Target, a DUF982 domain-containing protein from Brucella: MSWGHPLKIHFESGPRIIRSSAGAAQCLLTVWPEDALDEDYRLALHACLNDIEGQPNDARSSFVAAAKSAGLLTTTLGQS

Starting binder, a nanobody of 121 residues: QVQLVESGGGSVQAGGSLRLSCAASGVTISTLVMGWFRQAPGKQREFVAAIFGSLSTTYYADSVKGRFTITRDNAKNTMYLQMDSLKPEDTAVYYCNAKDLSGSGRVDDYWGQGTQVTVSS

Computed backbone of the complex, before any changes:
Amino acid sequence: MSWGHPLKIHFESGPRIIRSSAGAAQCLLTVWPEDALDEDYRLALHACLNDIEGQPNDARSSFVAAAKSAGLLTTTLGQS
Amino acid sequence: QVQLVESGGGSVQAGGSLRLSCAASGVTISTLVMGWFRQAPGKQREFVAAIFGSLSTTYYADSVKGRFTITRDNAKNTMYLQMDSLKPEDTAVYYCNAKDLSGSGRVDDYWGQGTQVTVSS
Repeated sequence: MSWGHPLKIHFESGPRIIRSSAGAAQCLLTVWPEDALDEDYRLALHACLNDIEGQPNDARSSFVAAAKSAGLLTTTLGQS
Repeated sequence: QVQLVESGGGSVQAGGSLRLSCAASGVTISTLVMGWFRQAPGKQREFVAAIFGSLSTTYYADSVKGRFTITRDNAKNTMYLQMDSLKPEDTAVYYCNAKDLSGSGRVDDYWGQGTQVTVSS
């Protein structure tokens, strides 16, 4: 599903704009810092994958929490 | 003990095909987020494909979409990657990955030892 309020996430490779659970899952699976695979990460990945499969979820808010915990979030583009 | 063992790597001419297998033990793959990654010499490891959920939902990197197919056989506890229309830029060590999102705390993240794929022009 498309998120109404995109997020700007700051990775070492540069910023990315995330507009959906599919985009968020890609970041979680490909570029996420290895030392940030914590509880917030677990919940975010689970919620994003549930959203992709059409299951009840809180994907966007969970992804915001994981990004905050990993130190990757700026507040200038999105709401937490 | 959780083990992921890749097999099926080898050398092939451009345009050819290979099928990789990832046999799992100590864990049931139907409940995991399973995936393939690859790493070419001098480059960072990159995502190739993933398969997850009760519907066996698949997700592919743009560079392999339409050429590679990820599947799993839950009865054999094995994941596969069918690689068709291979190109020299597909040359890499391919790694099997599994993430267990059940429980709490830090994610259990399992990796195989890798299998070499070499595509010559």

The site is mostly helical. The target offers hydrophobic side chains at L29, L45 and L49, charges at R42 and E53, and a loop bearing L37. The binder's CDR2 lies against L49 and E53, CDR3 runs from L37 to H46, and framework residues cover L29. Numbering is sequential along each chain, with no antibody scheme.

Nothing here has been made or tested: all structures and binding effects are predictions. Each variant is compared with the template, the best design so far.

## Variant 1: L55G and S104T

Following L55G and S104T, predicted binding is essentially unaltered. In CDR2, L55 only grazes the target's E53, and glycine has no lasting contact. In CDR3, S104 brushes the target's E39 and R42, while threonine gains a backbone hydrogen bond to R42. The swaps may be individually minor, or they may cancel. The template stands.

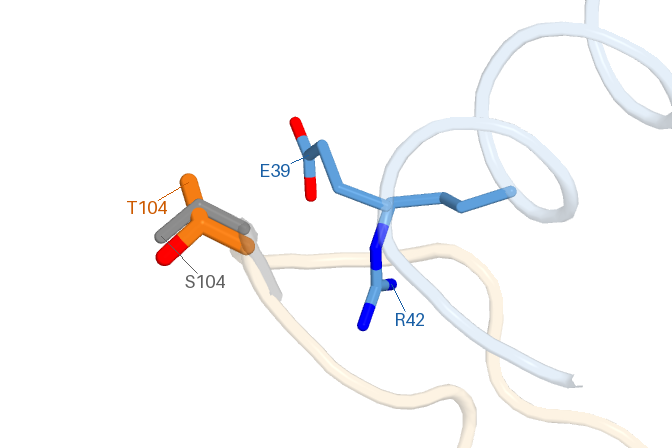
S104T near the target's E39 and R42, with the old side chain gray, the new one orange and target residues blue. The close-ups each come from a single predicted structure, whose polar contacts are dashed; the discussion ignores those that don't recur across predictions.

## Variant 2: L55F and D108K

Here's my read on L55F with D108K: a predicted gain in affinity. Phenylalanine rests against the target's E53, which leucine hardly reached, plausibly covering the nonpolar stem of the glutamate. CDR3 position 108 has no persistent contact before or after, though its charge reversal could suit the nearby acidic target residues.

The binder's R106 and V107 also engage more of the target loop at L37 and D38, while F37 and K99 leave the target's L29. Neither swap can be credited alone, and both enter the template.

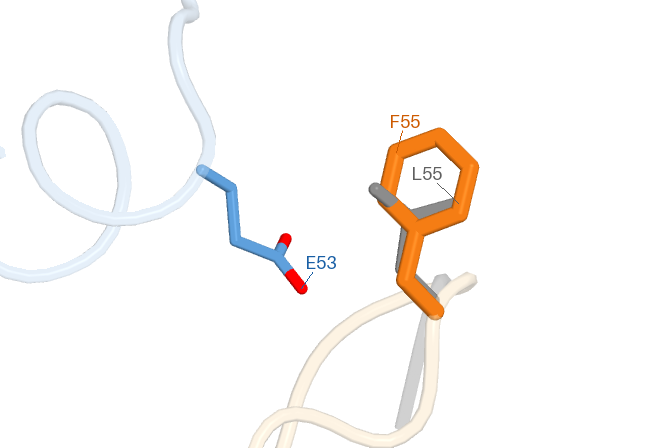
L55F beside the target's E53.

## Variant 3: S104K

In this binder, S104K is not expected to alter binding appreciably. Serine and lysine both just skim the target's R42, so this position seems to contribute little. Serine stays.

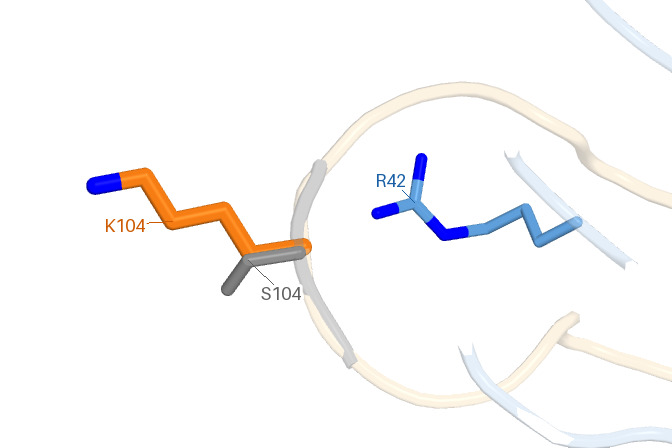
S104K and the target's R42.

## Variant 4: D109I

The D109I variant gains predicted affinity. At this CDR3 position, aspartate makes only glancing contact with the target's L37, whereas isoleucine nestles against it. A carboxylate is a poor partner for leucine, so the likely benefit is hydrophobic packing. I109 joins the template.

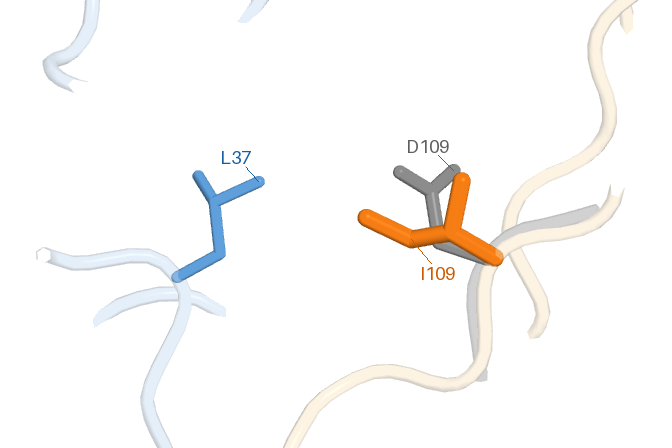
D109I next to the target's L37.

## Variant 5: G53A and L101F

Between the template and the G53A, L101F variant, the better predicted binder is the template, by a wide margin. In CDR3, L101 lies against the target's R42, L45 and H46, and its backbone hydrogen-bonds to R42. Phenylalanine picks up Y41 but loses H46 and that bond.

In CDR2, alanine loses glycine's faint contact with the target's E53, and the neighboring binder S54 loses its backbone bond to that glutamate. The binder's Y59 also releases the backbone of target A22. Either added bulk could be responsible.

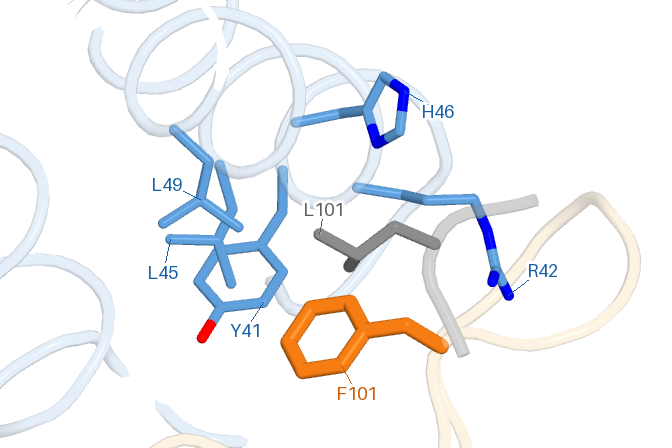
L101F among the target's Y41, R42, L45, H46 and L49.

## Variant 6: F52I

The affinity forecast for F52I is a steep decline from the template. In CDR2, phenylalanine sits on the target's L49, and isoleucine reaches both L49 and L29. Elsewhere, however, binder Y59 loses its bond to target A22, while binder K99 and L101 leave target Y41 and H46, respectively. A side chain branched so close to the backbone may seat the binder differently. F52 stays.

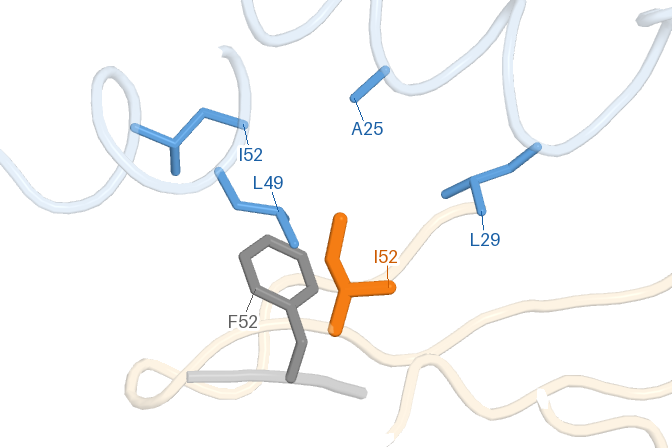
F52I with the target's A25, L29, L49 and I52.

## Variant 7: F52P

Following F52P, predicted binding is greatly reduced. Proline still touches the target's L49, but it is short, constrains the backbone and has no amide hydrogen. CDR2 appears to rearrange: F55 gains the target's L49 and N50, and the backbone bond to target E53 passes from S54 to S56. The binder's R106 also loses its hold on target L37 and D38. The swap is dropped.

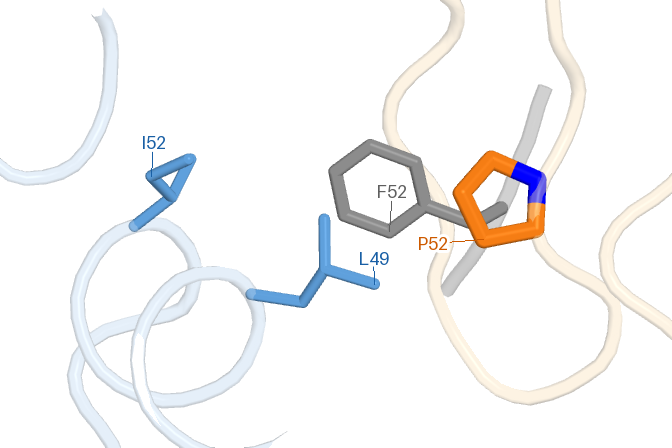
F52P near the target's L49 and I52.

## Variant 8: G103Q

My read on G103Q is a predicted loss in affinity. This CDR3 position hydrogen-bonds through its backbone to the target's R42 with either residue, and the glutamine side chain finds no partner. Farther off, binder Y59 trades target A22 and L29 for a bond to Q26, and binder K99 leaves target Y41. The loop may need backbone angles that come easily only to glycine, which is retained.

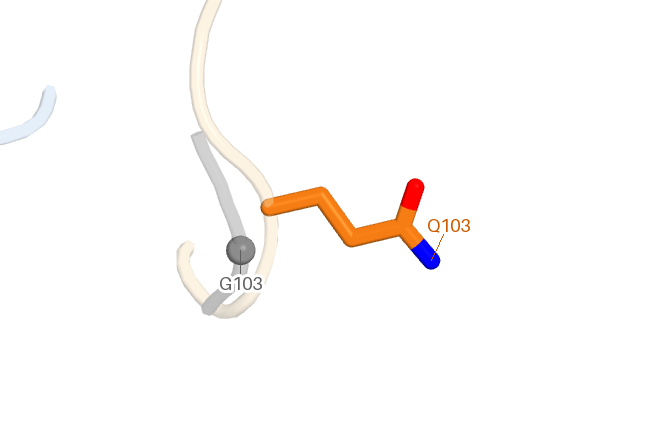
G103Q, with no target residue near enough to be drawn.

## Variant 9: V33M and K99F

In this binder, V33M with K99F sharply reduces predicted binding. In CDR1, methionine presses against the target's L29 and L49, which valine only brushed. In CDR3, phenylalanine exchanges lysine's contact with target Y41 for L29 and L45.

These look like good hydrophobic matches, but the binder's S54 and Y59 lose their bonds to target E53 and A22, and its F47 leaves target T30. Larger groups converging on L29 may crowd the interface, though we cannot separate the swaps. Neither is kept.

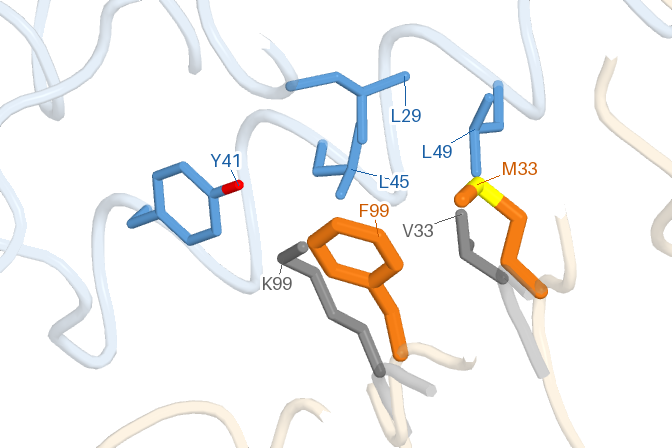
K99F and V33M with the target's L29, Y41, L45 and L49.

## Variant 10: G105S and I109N

The G105S, I109N variant loses much of its predicted affinity. Serine keeps glycine's backbone bond to the target's R42, and asparagine still lies against the target's L37, so the local contacts explain little. A polar amide probably suits leucine less well than isoleucine does, and serine may restrict CDR3. The template is unchanged.

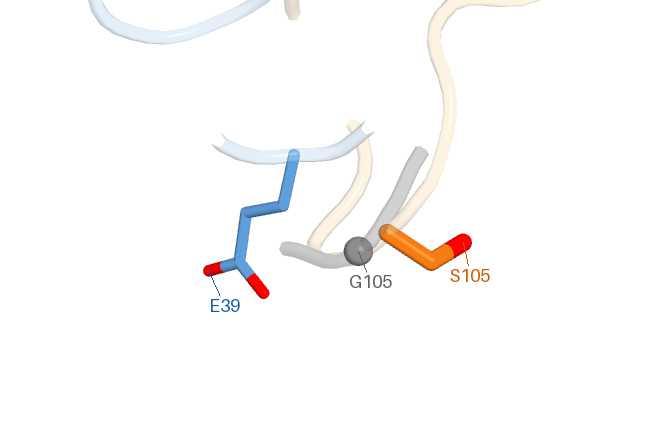
G105S near the target's E39.

## Variant 11: S104K

Of the two, the template and its S104K variant, neither is predicted to be the better binder. The template now includes I109, but position 104 still sits at the fringe of the target's R42 with either side chain. Serine remains.

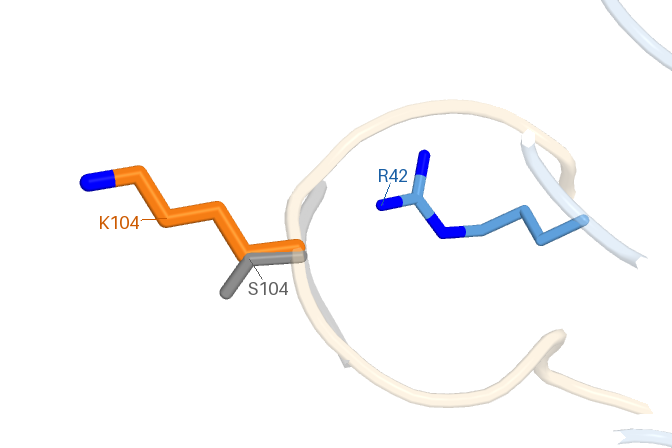
S104K alongside the target's R42.

## Variant 12: G105R

For G105R, the computed affinity marks a decline from the template. The backbone bond to the target's R42 persists, and arginine forms no salt bridge with the nearby target E39. The contacts do not account for the loss, which may reflect the removal of glycine's flexibility. G105 stays.

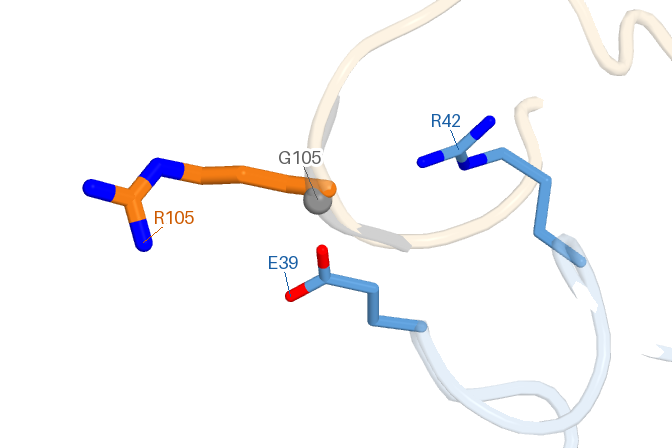
G105R with the target's E39 and R42.

## Variant 13: G105V

Following G105V, modelled binding falls steeply. Valine keeps the bond to the target's R42 and adds a main-chain bond with E39, while the binder's K99 loses target Y41. Valine permits a particularly narrow range of backbone angles. Every variant replacing G105 has fared worse, consistent with a loop that needs glycine here, and it is kept.

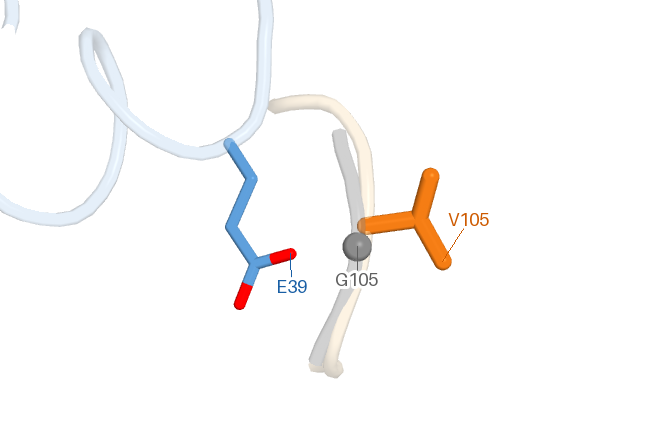
G105V beside the target's E39.

## Variant 14: G103Y

My read on G103Y is a large predicted loss in affinity. Position 103 retains its backbone bond to the target's R42, but the ring gains no contact. Along CDR3, K99 leaves target Y41, G105 switches its bond from target R42 to E39, and R106 loses its bond to the backbone of target L37. As with glutamine, a side chain here seems to disturb the loop, so glycine remains.

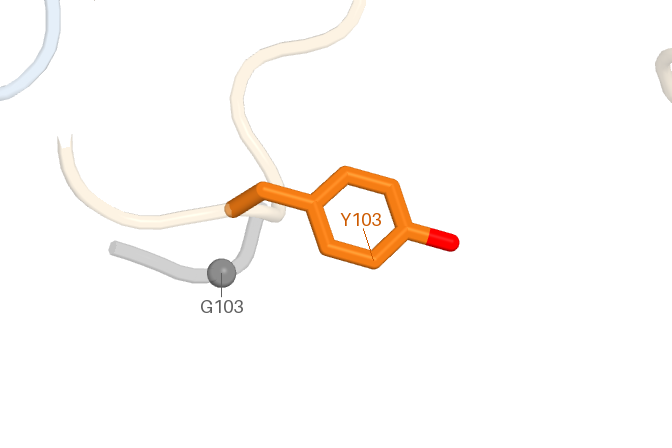
G103Y, which has no target residue close enough to show.

## Variant 15: F52M

In this binder, F52M boosts predicted binding. Methionine keeps phenylalanine's contact with the target's L49 and extends to L29, while the binder's S54 gains a further hydrogen bond to target E53.

Isoleucine reached the same leucines and fared badly, so touching them is not enough. Phenylalanine and methionine both reach farther than isoleucine or proline and are unbranched at the beta carbon. Methionine's flexibility may then let it fit between the leucines without displacing its neighbors. M52 enters the template.

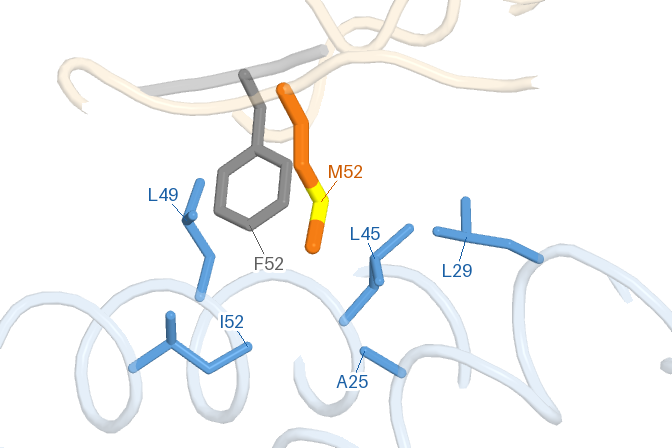
F52M among the target's A25, L29, L45, L49 and I52.

## Variant 16: G53R and I109Q

The G53R, I109Q variant suffers a large drop in predicted affinity. Where glycine only skimmed the target's L49 and E53, arginine lies along L49, hydrogen-bonds to H46 and N50, and forms a salt bridge with E53. Yet the binder's S54 and F55 lose their backbone bonds to that glutamate, and its Y59 loses target A22.

Meanwhile, glutamine at 109 hardly reaches the target's L37, which isoleucine covered. Either disruption could outweigh the new bonds, and both swaps are discarded.

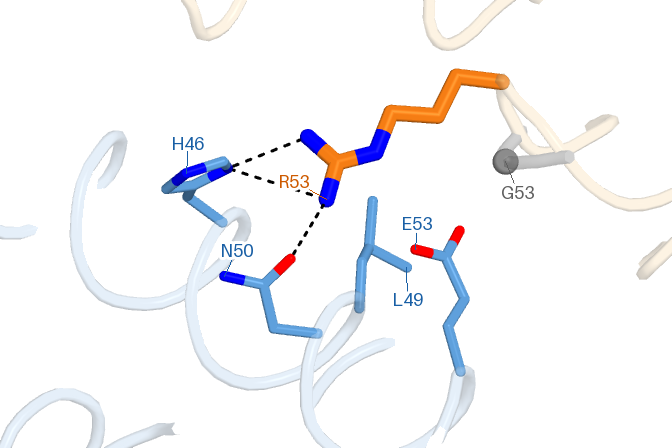
G53R with the target's H46, L49, N50 and E53.

## What this target wants

The best design overall carries F52M, L55F, D108K and D109I. It is predicted to bind far better than the starting nanobody, with a confidently modelled interface.

Its sequence: QVQLVESGGGSVQAGGSLRLSCAASGVTISTLVMGWFRQAPGKQREFVAAIMGSFSTTYYADSVKGRFTITRDNAKNTMYLQMDSLKPEDTAVYYCNAKDLSGSGRVKIYWGQGTQVTVSS

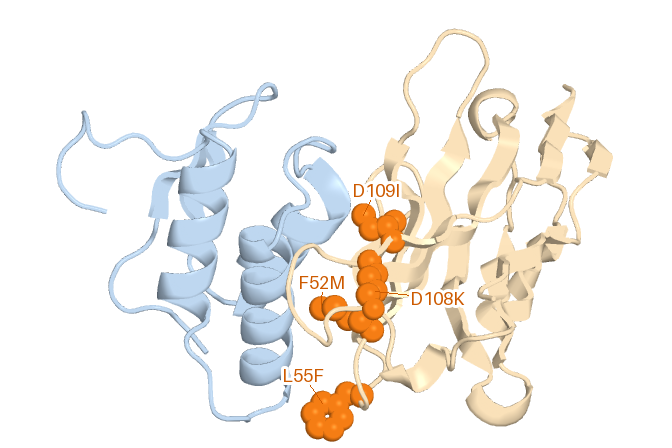
The final complex, with the target pale blue, the binder pale orange and side chains that differ from the start as orange spheres.

The predictions favor well-fitted hydrophobic side chains against the target's leucines: flexible methionine at binder position 52 for L29 and L49, leucine at 101 for L45 and its neighbors, and valine at 107 and isoleucine at 109 for L37. The binder's F47 and Y59 complete the cover around target L29, with Y59 also bonding to the backbone of A22, while binder K99 rests on target Y41.

The target's key charged residues are held largely by the binder's backbone: E53 by S54 and F55, and R42 by L101, G103 and G105. The binder's R106 bonds to the backbone of target L37. The predictions favor keeping glycine at 103 and 105, and support F55 and K108 as a pair. Position 104 appears tolerant.

They disfavor isoleucine or proline at 52 and, less certainly because these swaps came in pairs, polar residues at 109, replacements for G53, and extra bulk at 33, 99 or 101. Above all, they favor new contacts that leave the existing backbone hydrogen bonds intact.